# Shaping a minibinder for a bacterial transcriptional repressor

Our target is a transcriptional repressor from the Terrabacteria group, possibly just one domain of the protein. The site is a mostly helical surface near its amino terminus.

The target sequence: MRNSIQRNLVYDIIQVSCDHPTADMVYLRAKQTMPKISLGTVYRNLNELVELGKILRINVPGDSDRFDKMLVKHSHFFCEKCKSILDINEINLNDVVNEIEINNNIKILSNQISLYGICSKCQEKK

The starting minibinder, 87 residues long: DREEEQERMLKLILRIYKVFLEVFEGDDDDDDDDYDLYINPQKDNNGNPYLVMTVKSGDDSEQYSFDLDVSEKDIKEALKEIKKKLQ

The predicted pose of the binder on its target:
Amino acid sequence: MRNSIQRNLVYDIIQVSCDHPTADMVYLRAKQTMPKISLGTVYRNLNELVELGKILRINVPGDSDRFDKMLVKHSHFFCEKCKSILDINEINLNDVVNEIEINNNIKILSNQISLYGICSKCQEKK
Amino acid sequence: DREEEQERMLKLILRIYKVFLEVFEGDDDDDDDDYDLYINPQKDNNGNPYLVMTVKSGDDSEQYSFDLDVSEKDIKEALKEIKKKLQ
């Protein structure tokens, strides 16, 4: 079996998953199609896709890394108390990105925002 | 809704890969063939989701489009037709 097919499957799973899967969740989904795929193969393909800039790695303090599709208008909020990850509604960064490009004479191809704090449910708790 | 649509999309993608492997690598007769599979989710003018499936062999490629309700039988027939065109 070609490595490119395995990598494309891992990539396509990420592109349609909205729950920020861990490598184990991606593995369980990939096994539905490729029963003999190993967890090691999934990890290697996820790492390769991150290095190529095709997907995002989300580091979760004290927990397994999560993975997400590459979206320039997509932000993640991490609750430090309950460890949930919330997708923040589209944030329009066009003016900020344009200002940075002009002031530094560069072309920005992608960006990512990560926010850390306390979610509404956790704020309601004592 | 959006969550139901995305679950249907995931299930369809997994089914396409399963059938692709059955059609293109299920036979022992052609170990030298290098086929790649690419899937691009799309929306039509009315906002209805569909998938564009591309199969590449070297510089050649063939495409099929599927709505989310496509049967496995139709996926298999499309992939068999693509394999004939690329051979």
């Amino acid at each position: 079996m070609r490595n490119s097919i395995q990598r494309n499957l891992v990539y396509d799973i990420i592109q349609v998953s909205c729950d920020h899967p861990t490598a184990d969740m991606v593995y369980l989904r990939a096994k539905q199609t490729m029963p003999k795929i190993s967890l090691g193969t999934v990890y290697r393909n996820l790492n390769e896709l991150v290095e190529l800039g095709k997907i995002l790695r989300i580091n979760v303090p004290g927990d397994s890394d999560r993975f997400d599709k590459m979206l320039v208008k997509h932000s993640h909020f991490f609750c430090e108390k309950c460890k949930s990850i919330l997708d923040i509604n589209e944030i329009n960064l066009n003016d900020v990105v344009n200002e940075i490009e002009i002031n530094n004479n560069i072309k920005i191809l992608s960006n990512q925002i990560s926010l850390y704090g306390i979610c509404s449910k956790c704020q309601e708790k004592k | 809704d959006r969550e139901e649509e995305q679950e249907r999309m995931l299930k369809l993608i997994l089914r396409i890969y399963k059938v692709f492997l059955e059609v293109f690598e299920g036979d022992d007769d052609d170990d030298d063939d290098d086929y790649d599979l690419y899937i691009n989710p799309q929306k039509d003018n009315n906002g209805n989701p569909y998938l564009v499936m591309t199969v590449k062999s070297g510089d050649d490629s063939e495409q099929y489009s599927f709505d989310l309700d496509v049967s496995e039988k139709d996926i298999k027939e499309a992939l068999k037709e693509i394999k004939k065109k690329l051979q």

The site mixes hydrophobic target residues, such as Ile5, Val16 and Met34, with polar ones, such as Asn8, Asp12 and Thr33. The binder meets it with its first helix, its first strand and the loop between them.

All structures here are computed, and every effect comes from a model's assessment of the predicted interface, with nothing measured. Each design modifies the best design so far and is compared with it. Changes always refer to binder residues.

## Along the first helix

We begin with Gln6Leu + Phe20Leu + Leu37Gln. In the helix, Gln6 rests against target Cys18 and Phe20 against target Ile5; in the strand, Leu37 makes a backbone hydrogen bond to target Asn8. The result is a large predicted loss. All these contacts survive, and others appear near the target's amino terminus, so the contacts do not explain it.

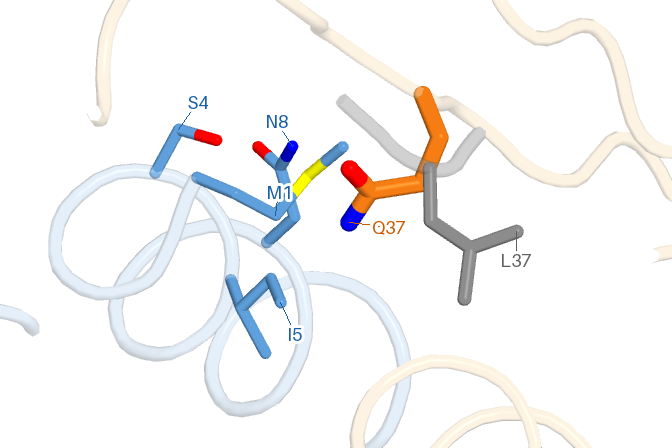
Leu37Gln near target Met1, Ser4, Ile5 and Asn8, with the old side chain gray, the new one orange and target residues blue. In every panel, a dashed line is a polar contact in that particular model; the discussion ignores those that don't recur across predictions.

Next is Gln6Ile + Leu10Tyr + Leu21Thr. Gln6 meets target Cys18, Leu10 lies against target Val16 and Arg29, and Leu21 covers target Met1 and Met34. The modelled interface deteriorates sharply, and the binder can no longer be placed reliably. Replacing well-seated leucines with a bulky ring and a small polar group may spoil the fit, though the changes cannot be separated.

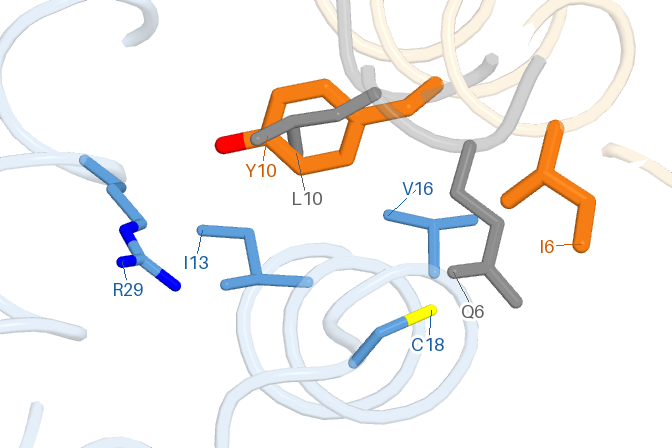
Leu10Tyr and Gln6Ile, with target Ile13, Val16, Cys18 and Arg29.

Now take Leu14Arg + Phe20Gln + Tyr38Trp. Leu14 contacts target Ile13, Gln32 and Thr33, Phe20 contacts target Ile5, and Tyr38 grazes target Asn8. Predicted affinity is essentially unchanged, so we keep the starting design. The binder shifts: Arg14 hydrogen-bonds to target Gln32, Trp38 reaches target Tyr11, and Gln20 nearly lets go of target Ile5. Gains and losses may simply cancel.

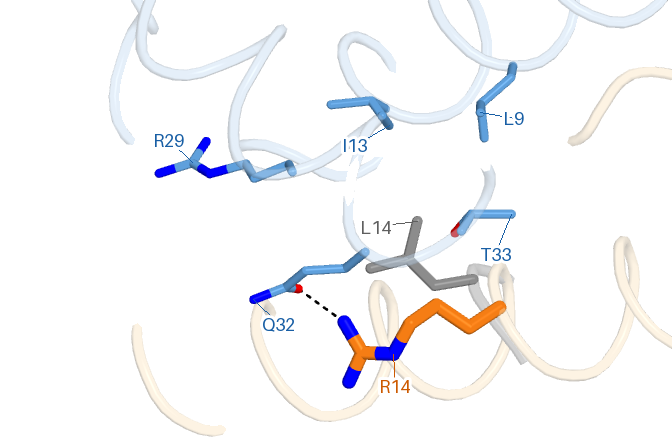
Leu14Arg among target Leu9, Ile13, Arg29, Gln32 and Thr33.

## Around target Asp12 and Val16

Ile39Val, on its own, shortens a strand residue that only brushes target Asp12. The modelled interface holds steady, and the change is not kept. Valine sits more closely against that aspartate, apparently to little effect.

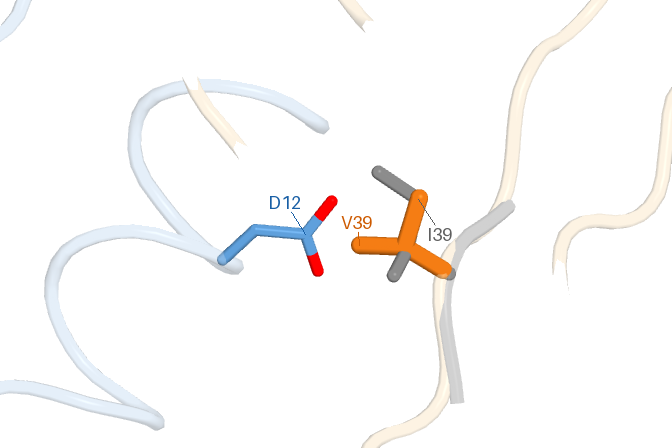
Ile39Val beside target Asp12.

Consider Met9Leu + Ile13Val + Tyr35Trp. Binder Met9 and Ile13 both lean on target Val16, while Tyr35, in the loop, skims target Arg2 and Ile5. This set is predicted to stabilize the complex, and it becomes the best design so far. Binder Leu9 and Val13 still meet target Val16, and Trp35 lightly contacts target Met1 and Ile5. Leucine, less flexible than methionine, may be cheaper to hold in place, but no single change can take the credit.

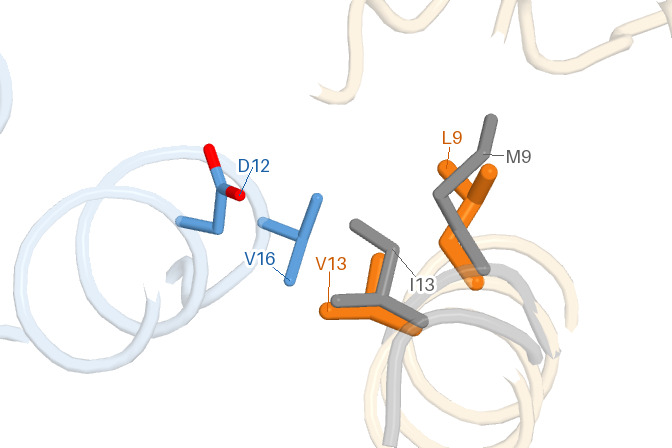
Ile13Val and Met9Leu, with target Asp12 and Val16.

From there we try Val13Leu + Asp36Asn + Lys76Arg. Val13 touches target Val16, Asp36 hydrogen-bonds to target Ser4, and Lys76, in the second helix, has no lasting target contact. Predicted affinity decreases. Leu13 spreads across target Asp12, Ile13 and Val16, but binder Leu9 loses target Val16. Asn36 bonds to target Asn8 instead of Ser4, and Arg76 stays out of contact. The lost interactions may outweigh the leucine's reach.

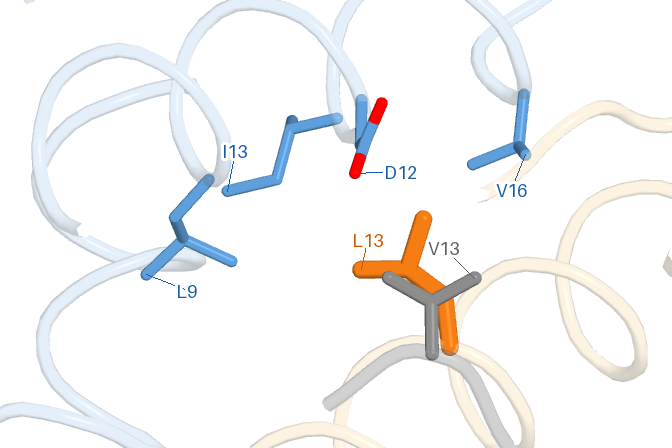
Val13Leu facing target Leu9, Asp12, Ile13 and Val16.

In Val13Ser + Ile39Val + Pro41Gly, we alter the valine against target Val16 and strand residues that lightly touch target Asp12 and Val16, respectively. This is expected to be a much weaker binder. No dependable placement emerges. Serine removes hydrophobic surface and glycine loosens the backbone, either of which could contribute.

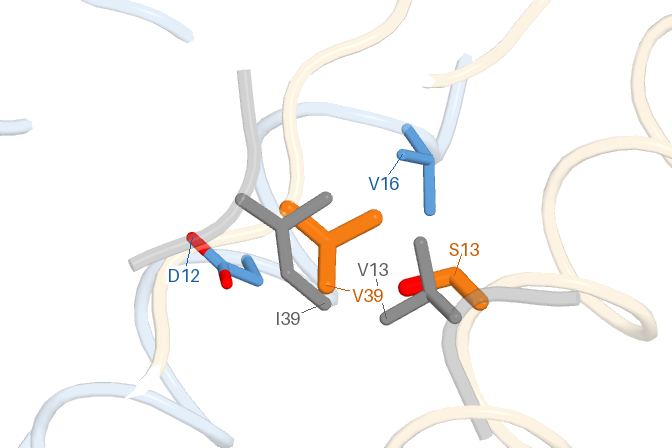
Val13Ser and Ile39Val, with target Asp12 and Val16.

## The loop and the strand

Lys18Arg + Glu25Tyr + Asp36Tyr replaces three charged residues. Lys18 grazes target Thr33; Glu25 contacts target Met1 and forms a salt bridge with target Arg2; Asp36 bonds to target Ser4. The combination is predicted to destabilize the complex. Arg18 remains peripheral, while Tyr25 lies against target Arg2 and Ile5, and Tyr36 against target Ser4. The rings probably fail to repay the lost salt bridge and hydrogen bond.

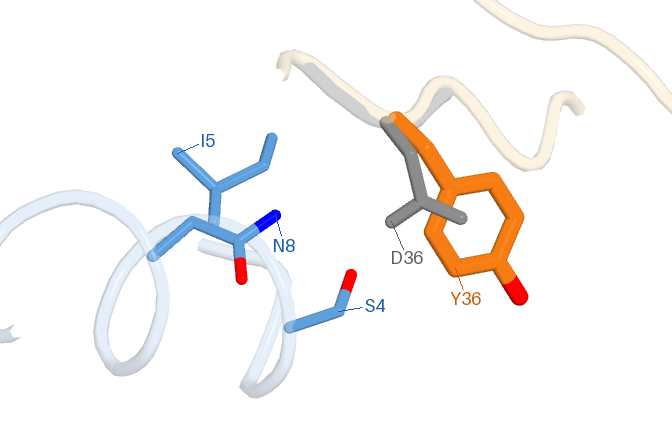
Asp36Tyr near target Ser4, Ile5 and Asn8.

We return to Ile39Val alone, now in the background carrying Leu9, Val13 and Trp35, where Ile39 still just reaches target Asp12. Here it brings a predicted loss. Yet Val39 makes a backbone hydrogen bond to target Asp12, and binder Pro41 settles against target Val16. These added contacts leave the loss unexplained.

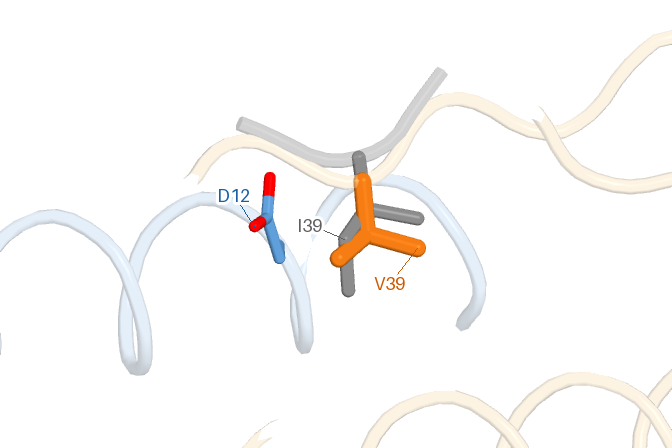
Ile39Val at target Asp12, with the old binder laid onto the new pose.

Next comes Leu9Ile + Glu25Arg + Tyr38Met. Binder Leu9 contacts target Val16, Glu25 pairs with target Arg2, and Tyr38 now rests on target Asn8. The modelled interface deteriorates. Ile9 keeps its partner, but Arg25 disengages, Met38 only skims target Asn8 and Asp12, and binder Tyr17 loses target Ile5. Putting a positive charge where a salt bridge to arginine stood is one plausible cost.

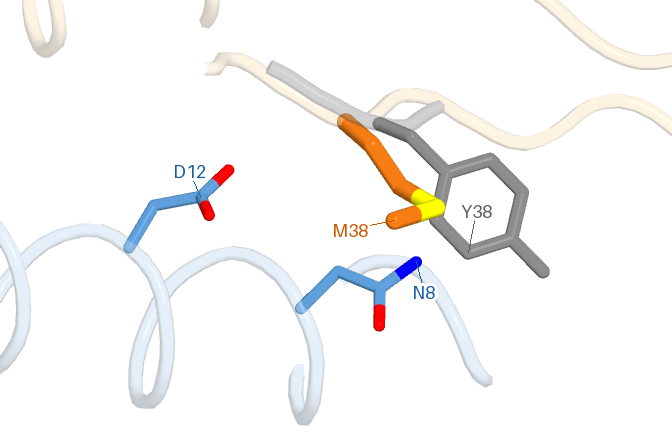
Tyr38Met beside target Asn8 and Asp12.

Leu9Tyr + Glu25Leu + Tyr38Pro revisits the same contacts with target Val16, Arg2 and Asn8. Predicted affinity falls. Tyr9 stays on target Val16, Leu25 has no lasting partner, and Pro38 brushes target Asp12. Binder Gln6 gains hydrogen bonds, but Asp36 loses its bond to target Ser4. The salt bridge is gone again, and proline, lacking a backbone NH, may disturb the strand.

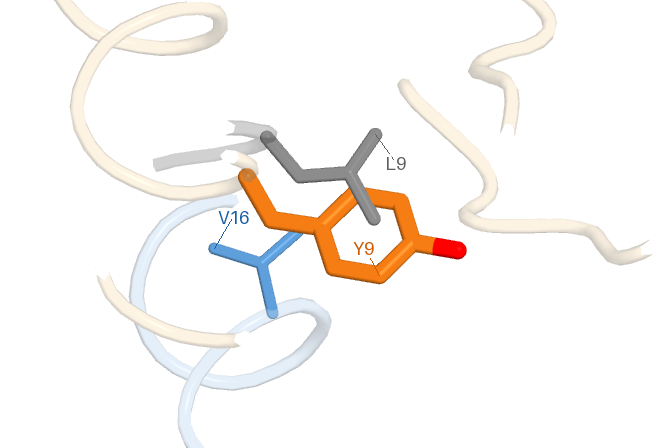
Leu9Tyr against target Val16.

## The two ends of the helix

Now Leu21Arg + Asp33Val + Ile39Gln. Leu21 lies against target Met34, while Asp33 and Ile39 have glancing contacts with target Met1 and Asp12, respectively. We see a large predicted loss. Arg21 trades target Met34 for target Met1 and a hydrogen bond to the backbone of target Thr33; Val33 and Gln39 remain marginal. As with threonine earlier, a polar residue at 21 may be a poor substitute for leucine.

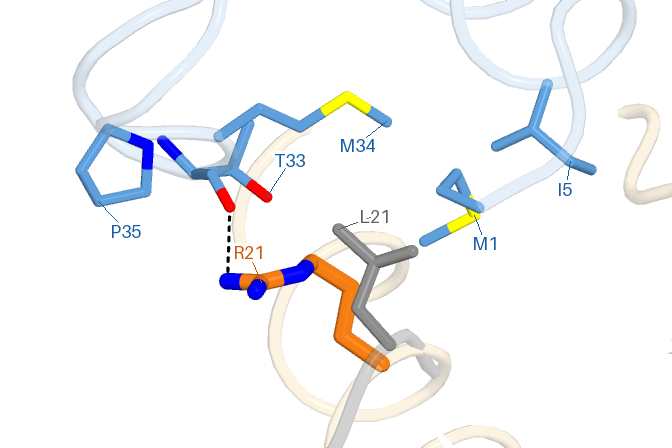
Leu21Arg among target Met1, Ile5, Thr33, Met34 and Pro35.

With Leu9Tyr + Leu10Val + Asp36Pro, we alter binder Leu9 on target Val16, Leu10 on target Ile13, Val16 and Arg29, and Asp36 on target Ser4. This is predicted to destabilize the complex severely, and no credible binding arrangement remains. Tyr9 previously allowed one, so suspicion falls on the shorter, less helix-friendly valine and on the proline, which cannot offer aspartate's hydrogen bond.

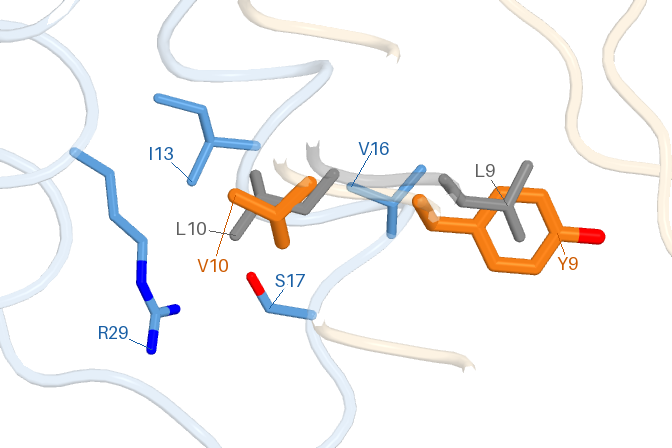
Leu10Val and Leu9Tyr, with target Ile13, Val16, Ser17 and Arg29.

Gln6Ala, alone, trims the helix residue that meets target Cys18. Predicted affinity increases, and this becomes the best design so far. Alanine keeps the contact. It favors helices and has no flexible side chain to immobilize, which may suit this spot; the larger leucine and isoleucine appeared only in combinations with large predicted losses.

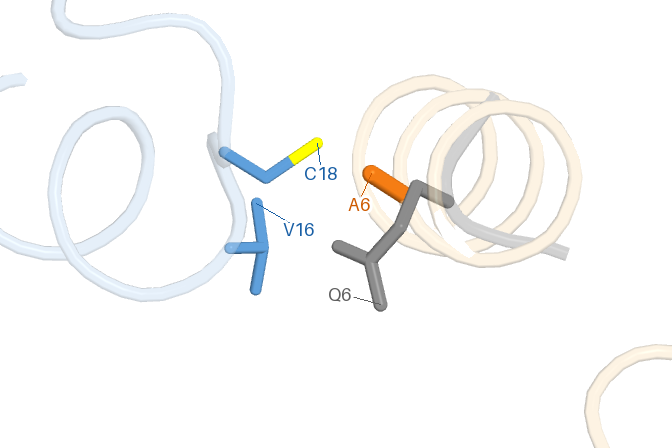
Gln6Ala beside target Val16 and Cys18.

## Where helix and strand meet the target

Onto that we add Val13Leu + Lys18Thr + Ile39Val. Val13 contacts target Val16, while Lys18 and Ile39 just reach target Thr33 and Asp12, respectively. The modelled interface improves, and we carry all three forward.

Leu13 spans target Asp12, Ile13 and Val16. Thr18 hydrogen-bonds to target Thr33 through both side chain and backbone, while binder Leu14 gives up its bond there. Val39 makes a backbone bond to target Asp12, and binder Pro41 reaches target Gln15. Both Leu13 and Val39 appeared in earlier predicted losses, so the benefit may come from Thr18 or from the combination in this background.

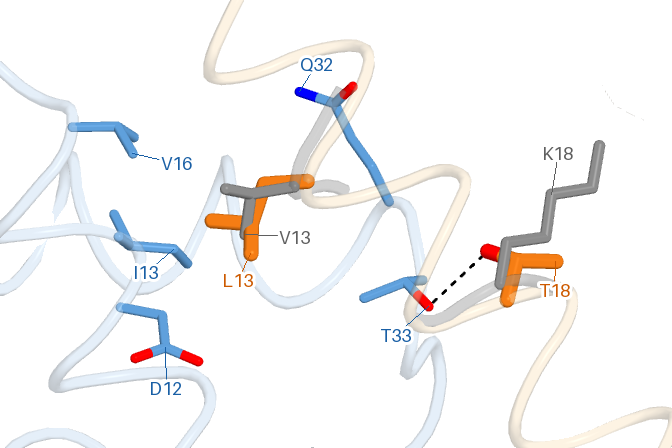
Val13Leu and Lys18Thr, with target Asp12, Ile13, Val16, Gln32 and Thr33.

Then comes Thr18Asn + Trp35Tyr + Leu37Tyr. Thr18 bonds to target Thr33, Trp35 skims target Ile5, and the Leu37 backbone bonds to target Asn8. Predicted affinity drops steeply. Asn18 and Tyr37 preserve the hydrogen bonds, and Tyr37 adds contact with target Ile5, but Tyr35 disengages and binder Tyr38 loses target Asn8. The strand may sit less well, although the contacts hardly explain so large a drop.

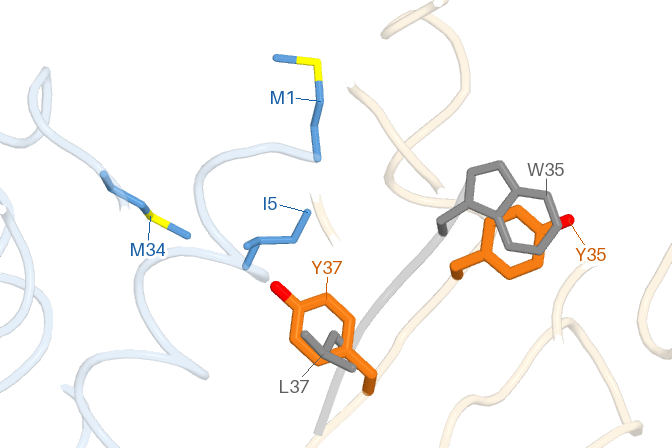
Leu37Tyr and Trp35Tyr near target Met1, Ile5 and Met34.

In Glu3Thr + Phe20Leu + Val39Ser, the old residues are Glu3, grazing target Cys18, Phe20, now only grazing target Ile5, and Val39, backbone-bonded to target Asp12. We expect a much weaker binder. Thr3 stays peripheral, Leu20 closes on target Ile5, and Ser39 adds a side-chain bond to target Asp12. However, binder Asp36, Tyr38 and Pro41 lose target Ser4, Asn8 and Val16, respectively. Local gains seem to come at the expense of the rest of the strand.

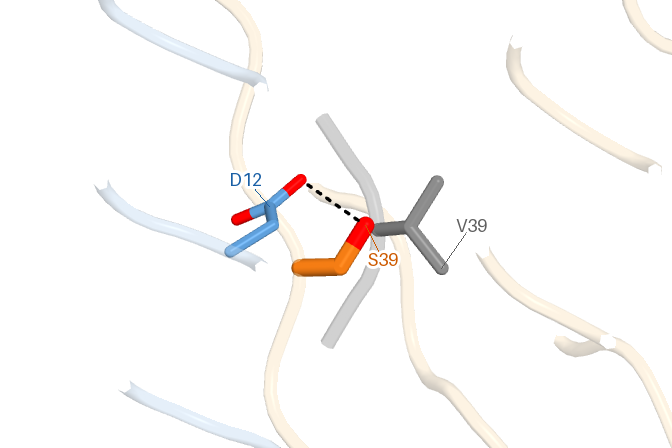
Val39Ser beside target Asp12.

## The third strand

Ser61Val alters a residue with no persistent target contact. Predicted affinity stays about the same, and the change is not kept. Valine makes no lasting contact either, which likely explains the indifference.

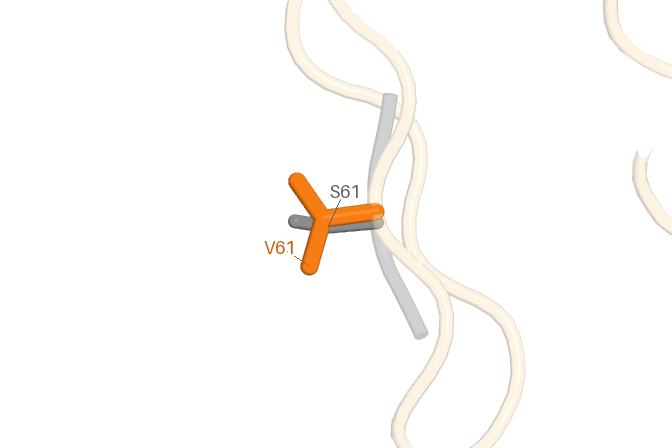
Ser61Val, with no target residue close enough to be drawn.

## What this target wants

The best design overall carries Gln6Ala + Met9Leu + Ile13Leu + Lys18Thr + Tyr35Trp + Ile39Val. Its interface is confidently modelled, with a large predicted gain over the start.

Its sequence: DREEEAERLLKLLLRIYTVFLEVFEGDDDDDDDDWDLYVNPQKDNNGNPYLVMTVKSGDDSEQYSFDLDVSEKDIKEALKEIKKKLQ

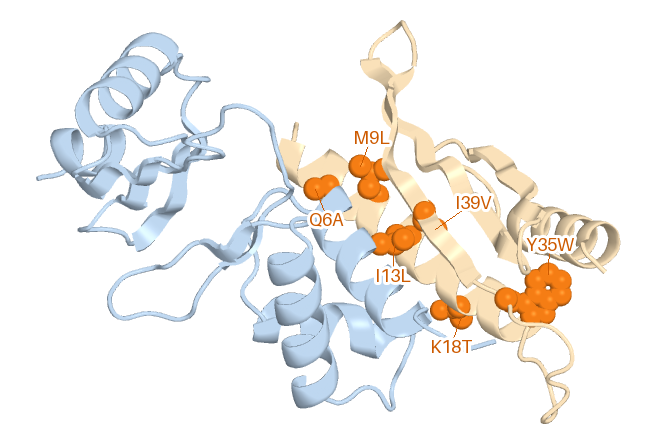
The final complex, with the target pale blue, the binder pale orange and side chains that differ from the start as orange spheres.

The predictions favor a largely aliphatic helix face: a small alanine at binder position 6 against target Cys18, leucines at 9, 10 and 13 around target Val16, and leucine at 21 against target Met34. Binder Leu14 and Thr18 meet target Thr33, the threonine through hydrogen bonds. Binder Tyr17 lies across target Ile5 and Leu9 and hydrogen-bonds to target Asp12 and the nearby backbone. It looks central, but was never varied.

Along the strand, they favor aspartate at 36 for target Ser4, an aromatic ring at 38, and hydrophobic residues at 37 and 39, whose backbones bond to target Asn8 and Asp12. Binder Pro41 completes the surface at target Gln15 and Val16.

They disfavor polar replacements at 13, 21, 37 and 39, resizing Leu10, proline at 36 or 38, leucine at 20, and losing Glu25 or Asp36. Most of that evidence comes from grouped changes, so it is tentative for any one position. And as Ile39Val shows, an added contact does not guarantee a predicted gain: each change has to be judged in the design that carries it.